Mutating a minibinder against the ChpT C-terminal domain

The starting design was a 67-residue minibinder that laid its second and third helices, joined by a flexible acidic loop, across a largely helical target. That target was a histidine phosphotransferase ChpT C-terminal domain-containing protein from Sphingosinicellaceae.

Target sequence: MTDTTQFLVRWLCHDLATPIASVMTASELLDDDTPDPEINELIMAGARRLSARLRLVRLALGAADSAMSSAALGKLVREGLPDARVDWQFAGDAADGMAPLVAGCAMLTADLNRLRGLTVTNLGVQADGDCTWPDSVAAVFAGAPPSCNRSAVAAMLMAAGARTGKTISCDSSGLHWQ

Starting binder: DDDDDEDDSDDFDAEVLRMLAEIIRILREIIEFFSRAQGDGGDDGDDDIEALKKLLKLIEKIDRKFN

Modelled complex:
């Protein structure tokens, strides 16, 4: 069934609403008679952030081809998480199915903990600070079905892990797969 | 002496149009992905996907401002 899919669609609507509104608001400030470089930069920055976020989300969902070099994956993750410093230590090409797992875990960890920094390795995502996981998200990593938008993202990651033979765990240092 | 055709405002519009086209393309791909995942769907799933389509329409409205 589609409960996880419905939660994920709702999650994405909420994820995209603010950046889309920001680009709209900036574009409504345009005056065709009087170009304004500051407004132009707001539009460009907003569009760039929105494009990068969509590329990261598309990968995390498994809606795109997933085989890619470490460099390409690192670029996608950094660009989709522009508010975080990403220390990229993932070595080698991402095998089939690994890129969605890595991208999604980096995304969830950074977003839920509002991290300013994270390290991505071949074994997990390590936060620069302490992680606190909502009960619903932690329950999914413990095997429960999702009950809300954020826990559906965790369920998506559990499925990505299963496809690659990985089990995901969460703790105060981040997300780990093995 | 038609070098003025390449002033800064033309470069801005072209760059914005390229980025908006990419955004629209990717969002359509994601909407198609979710549509397949829900199947041929009951009305419940259609409401959620319609919300995503409304966000796509907003981006398309922004795109039209630069054409």
């Amino acid at each position: 069934m589609t409960d996880t899919t419905q939660f994920l669609v709702r999650w994405l609507c909420h994820d995209l609403a603010t950046p889309i509104a920001s680009v709209m608001t900036a574009s409504e400030l345009l005056d065709d008679d009087t170009p304004d470089p500051e407004i132009n930069e707001l539009i460009m920055a907003g569009a760039r952030r929105l494009s990068a976020r969509l590329r990261l989300v598309r990968l995390a969902l498994g809606a795109a081809d997933s085989a890619m070099s470490s460099a390409a994956l690192g670029k996608l993750v950094r660009e989709g998480l522009p508010d975080a410093r990403v220390d990229w230590q993932f070595a080698g090409d991402a095998a089939d199915g690994m890129a969605p797992l890595v991208a999604g875990c980096a995304m969830l960890t950074a977003d839920l903990n509002r991290l300013r920094g994270l390290t991505v390795t071949n074994l997990g995502v390590q936060a620069d600070g302490d992680c606190t996981w909502p009960d619903s998200v932690a329950a999914v990593f413990a095997g429960a079905p999702p009950s809300c938008n954020r826990s559906a993202v965790a369920a998506m990651l559990m499925a990505a892990g299963a496809r690659t033979g990985k089990t995901i765990s969460c703790d105060s240092s981040g997300l780990h797969w093995q | 002496d038609d070098d003025d055709d390449e002033d800064d405002s033309d470069d801005f519009d072209a760059e914005v149009l390229r980025m908006l086209a990419e955004i629209i393309r990717i969002l359509r791909e994601i909407i198609e992905f979710f549509s397949r995942a829900q199947g041929d769907g009951g009305d419940d799933g259609d409401d959620d996907i319609e919300a995503l389509k409304k966000l796509l329409k907003l981006i398309e409205k922004i795109d039209r401002k630069f054409n």

All structures and effects here came from computation, and none was confirmed by experiment. The binder's helix 2 ran along the target from N40 to A63, while helix 3 covered target residues from V9 to L30. Contacts were mostly hydrophobic, edged by salt bridges to target R10, R55 and R58. Each variant was compared with its parent, the best design up to that point.

The first variant combined M19H, G45L and D48E. Binder M19 had rested on target M44, A47 and R48, G45 had grazed target Q6, and D48 had met target V9 and R10. Our model estimated that these mutations left binding about unchanged, so the parent stayed. H19 exchanged target M44 for a hydrogen bond to S51, L45 lay against target T5 and Q6, and E48 kept the salt bridge to target R10. Gains and losses may have balanced.

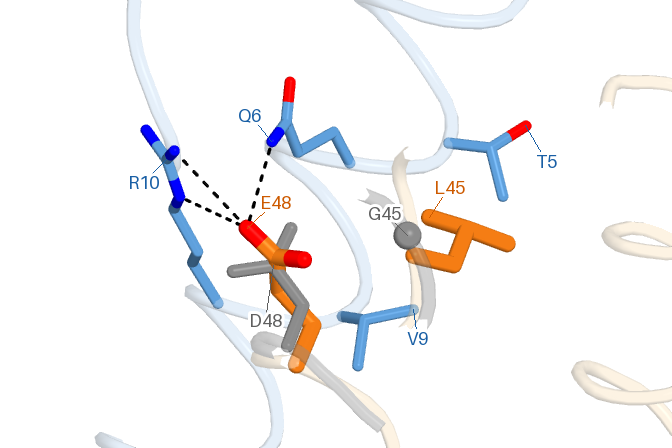
Binder D48E and G45L near target T5, Q6, V9 and R10, with old side chains gray, new ones orange and target residues blue. The close-ups each come from a single predicted structure, whose polar contacts are dashed; the text counts only contacts that most of the models share.

Next came D13K, at a position without steady target contact, and G45L, again replacing the glycine beside target Q6. By the model's reckoning this was a stronger binder, and it became the parent. L45 covered target T5 and Q6, and binder F34 also reached T5, while K13 found no steady partner. Leucine offers surface that glycine lacks, and lysine reduced the binder's negative charge, but neither mutation was tested alone.

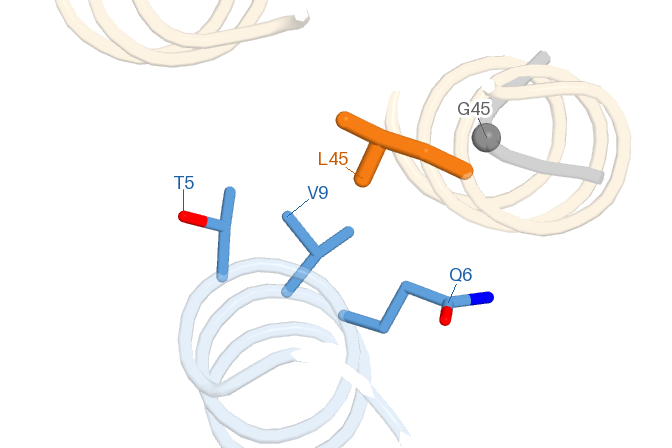
Binder G45L beside target T5, Q6 and V9.

E22D, I30R and L52I followed. Binder E22 had skimmed target S51 and R55, I30 had leaned on target R58 and L61, and L52 had nestled among target V9, L12 and C13. With these present, the binder's hold was predicted to loosen greatly, and they were discarded. The model could not place the complex reliably. Arginine beside target R58 may have been repelled, or branched isoleucine may have fitted poorly at 52.

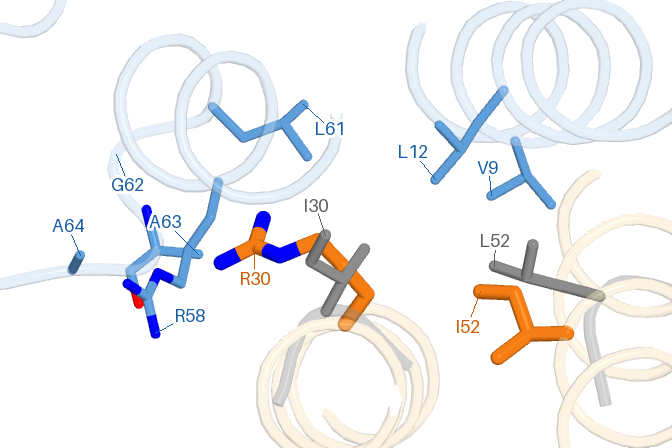
Binder I30R and L52I, overlaid on the parent's pose, near target V9, L12, R58 and L61.

Another variant carried I30F, L58T and K65I. Binder I30 had touched target R58 and L61, L58 had met target I20 and M24, and K65 had brushed target S27 and E28. Adding these was expected to make little difference to binding, and the parent remained. F30 reached further, to target L12, L54 and V57, while T58 kept its partners and I65 met target S27. Binder F33 lost target L61, perhaps offsetting the ring's gains.

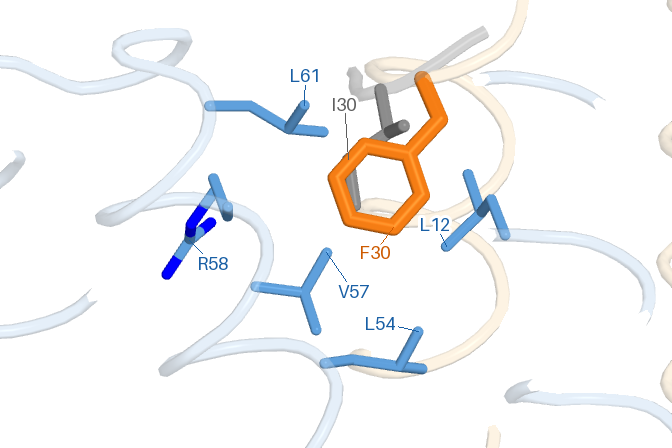
Binder I30F among target L12, L54, V57, R58 and L61.

M19H and D48E then returned with I23S. Binder M19 had lain along target M44, A47 and R48, I23 against target A47, L50, S51 and L54, and D48 by target V9 and R10. Our model estimated that the trio boosted binding, making this the new parent. H19 hydrogen-bonded to target S51 and S23 to its backbone, while E48 added target Q6. Binder L27 and I59 reached target L54 and L50, respectively. The small serine may have let the helices settle closer, though its contribution was not isolated.

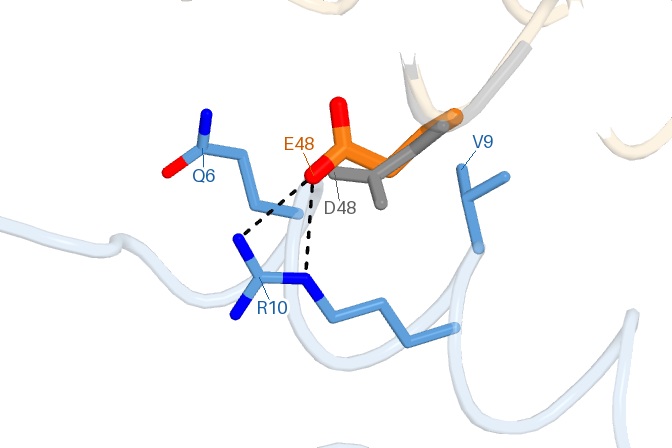
Binder D48E with target Q6, V9 and R10.

D44P, E60Q and I62L came next. Binder D44 had made a backbone hydrogen bond to target Q6, E60 had no regular partner, and I62 had rested on target V23 and M24. The model rated this variant about as good a binder as the parent, which stayed. P44 kept the bond and touched target T2, Q60 remained free, and L62 preserved isoleucine's contacts, as suits a similar hydrophobic residue.

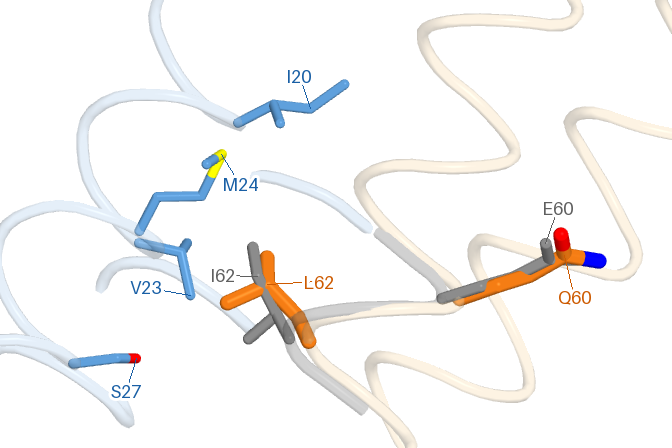
Binder I62L and E60Q, with target I20, V23, M24 and S27.

D44P was then paired with A51E, replacing the binder's aspartate at target Q6 and an alanine that grazed target C13. With both present, the predicted hold stayed much the same, and neither was kept. P44 met target T2 but lost the hydrogen bond, and E51 still only brushed C13. Both positions seemed peripheral.

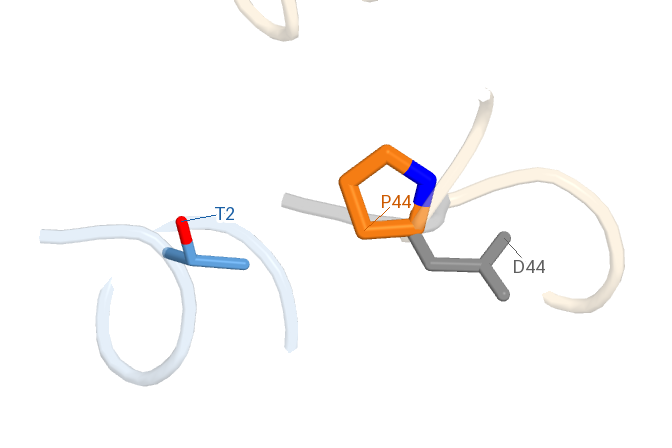
Binder D44P beside target T2.

I30N and K65E replaced the binder's isoleucine at target R58 and L61 and its lysine at target S27. Adding them was expected to weaken binding, and they were dropped. N30 touched only target L12, and E65 lost steady contact. Binder F66 left target S27, and a salt bridge that K13 had by now formed with target D32 disappeared. Polar asparagine probably suited its hydrophobic surroundings poorly, although glutamate near target E28 could also have hurt.

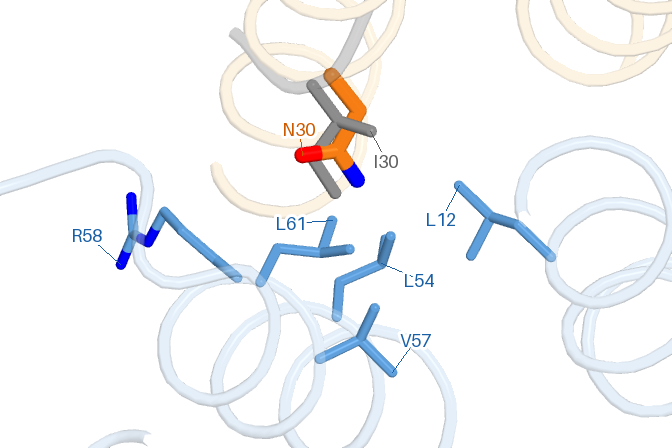
Binder I30N among target L12, L54, V57, R58 and L61.

S9Q altered a binder serine with no steady contact, while D44P again altered the residue bonded to target Q6. Our model estimated little change in binding, so the parent stood. Q9 reached target P35 and hydrogen-bonded to target N40, and P44 retained its backbone bond. An exposed hydrogen bond may gain little because water competes for it.

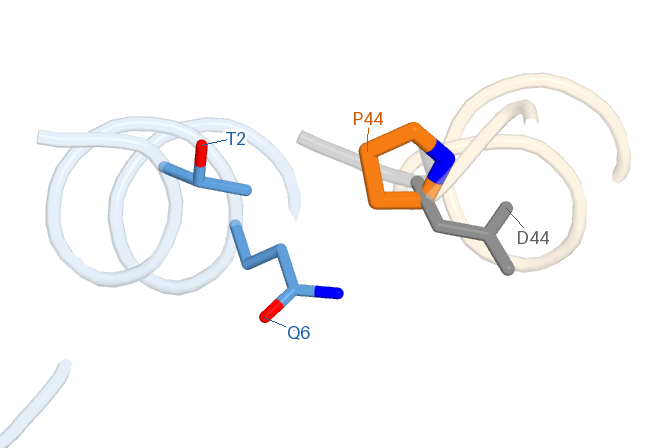
Binder D44P near target T2 and Q6.

S9Q was also tried with A37L, both at positions lacking steady target contact. By the model's reckoning the variant roughly matched the parent, and it was set aside. Q9 again found target P35 and N40, while L37 engaged nothing consistently, suggesting that its extra bulk went unused.

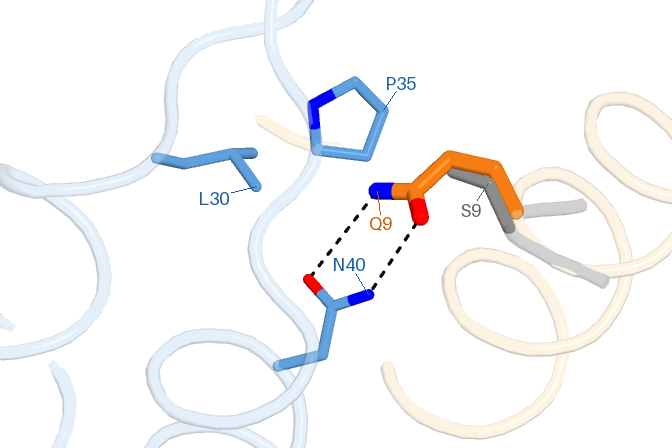
Binder S9Q with target L30, P35 and N40.

E15A and I59L changed the binder's glutamate against target M44 and its isoleucine against target I20 and L50. With these in place, the modelled hold was about the same, and the parent continued. A15 still touched M44, and L59 kept I20 but lost L50. The glutamate's charge apparently mattered little.

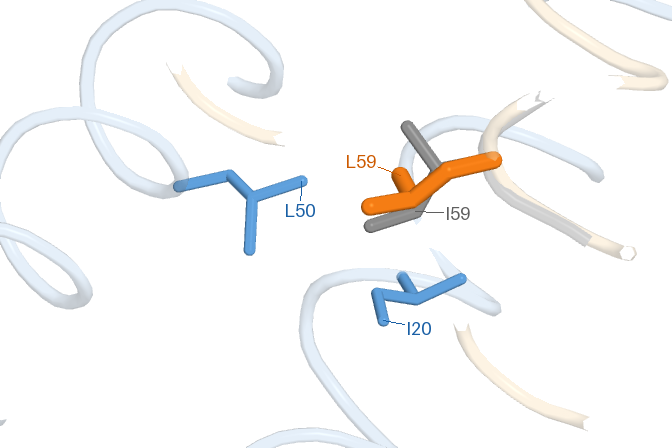
Binder I59L near target I20 and L50.

F12L came with D43E. Binder F12 had covered target N40, I43 and M44, while D43 had sat near the like-charged target D3. Adding them was predicted to leave binding similar, and neither was retained. L12 lost target I43, E43 hydrogen-bonded to target T5, and binder K13 lost its salt bridge. Relief of repulsion may have balanced those losses.

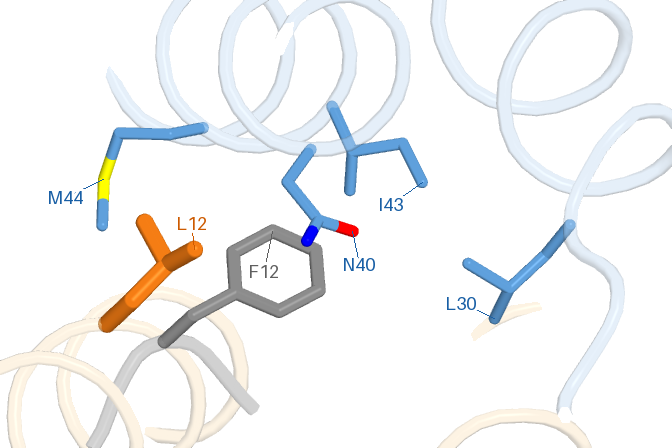
Binder F12L with target L30, N40, I43 and M44.

L17A, I30F and L55V were made together. Binder L17 had no steady partner, I30 had touched target R58 and L61, and L55 had met target C13 and I20. Our model estimated essentially unchanged binding, leaving the parent in place. A17 stayed free, and F30 again added target L12, L54 and V57. The shorter V55 only grazed the target and binder S23 lost its hydrogen bond, possibly cancelling any benefit.

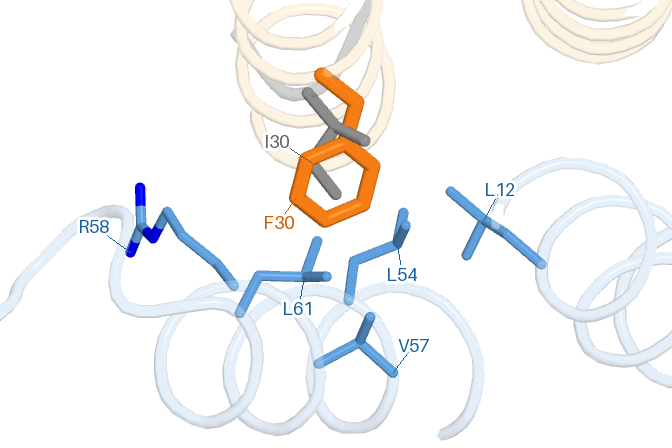
Binder I30F beside target L12, L54, V57, R58 and L61.

K13L, I26V and F33K followed. Binder K13 had paired with target D32, I26 had lain on target L54, R55 and R58, and F33 had covered target L61, G62 and A63. By the model's reckoning this was a far weaker binder, and it was rejected. L13 lost the bridge, V26 lost target R55, and binder S23 lost its hydrogen bond. K33 still touched target L61 and A63 and bonded to the L61 backbone. Since the bridge had vanished harmlessly before, reduced hydrophobic bulk at 26 or 33 was the likelier cause.

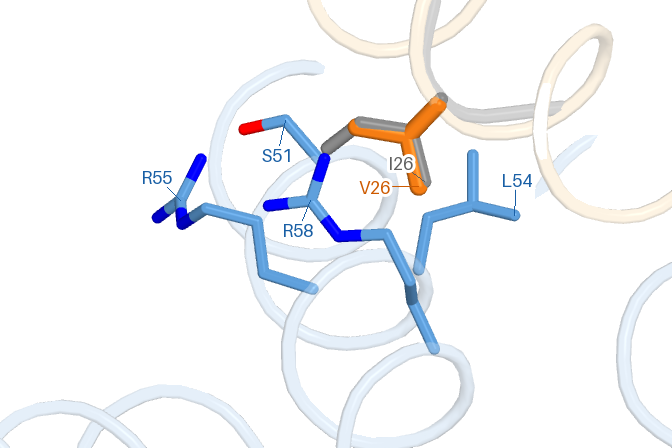
Binder I26V with target S51, L54, R55 and R58.

F12I and E29Q replaced the binder's ring over target N40, I43 and M44 and its glutamate paired with target R58. With both present, the hold was predicted to remain similar, and the parent stayed. I12 lost target I43, Q29 hydrogen-bonded to R58, and the K13 bridge lapsed. Neither the ring nor that glutamate's charge appeared essential.

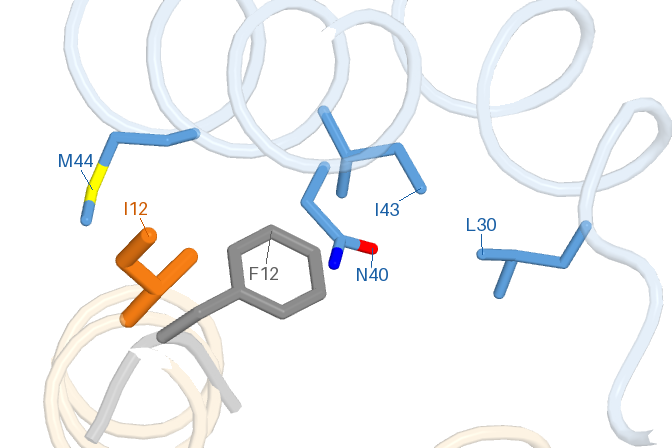
Binder F12I near target L30, N40, I43 and M44.

The best design therefore carried D13K, M19H, I23S, G45L and D48E. It was predicted to bind better than the start, with a confidently modelled interface.

Final binder: DDDDDEDDSDDFKAEVLRHLAESIRILREIIEFFSRAQGDGGDDLDDEIEALKKLLKLIEKIDRKFN

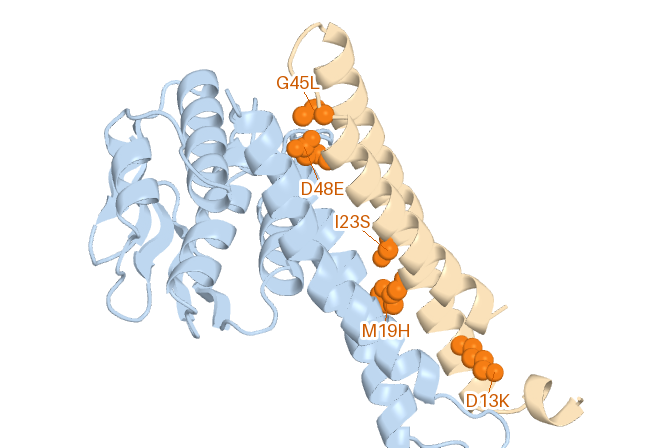
The final complex, with the target pale blue, the binder pale orange and side chains that differ from the start as orange spheres.

Overall, the predictions favored hydrophobic side chains at binder positions 26, 30, 33 and 34, over the target surface around L54, R58 and L61, with isoleucine or phenylalanine at 30. Helix 3 supplied further hydrophobic contact through L52, L55, I59, I62 and F66, spanning target V9 to L30. The preferred polar arrangement had binder H19 and S23 at target S51, plus E48 at target R10, with binder L45 covering target T5 and Q6. Positions 9, 12, 15, 37 and 44 tolerated the changes tried, without a clear gain. The predictions argued against polar or charged residues at 30, and against trimming 26 while putting a charge at 33, though each warning came from combined mutations.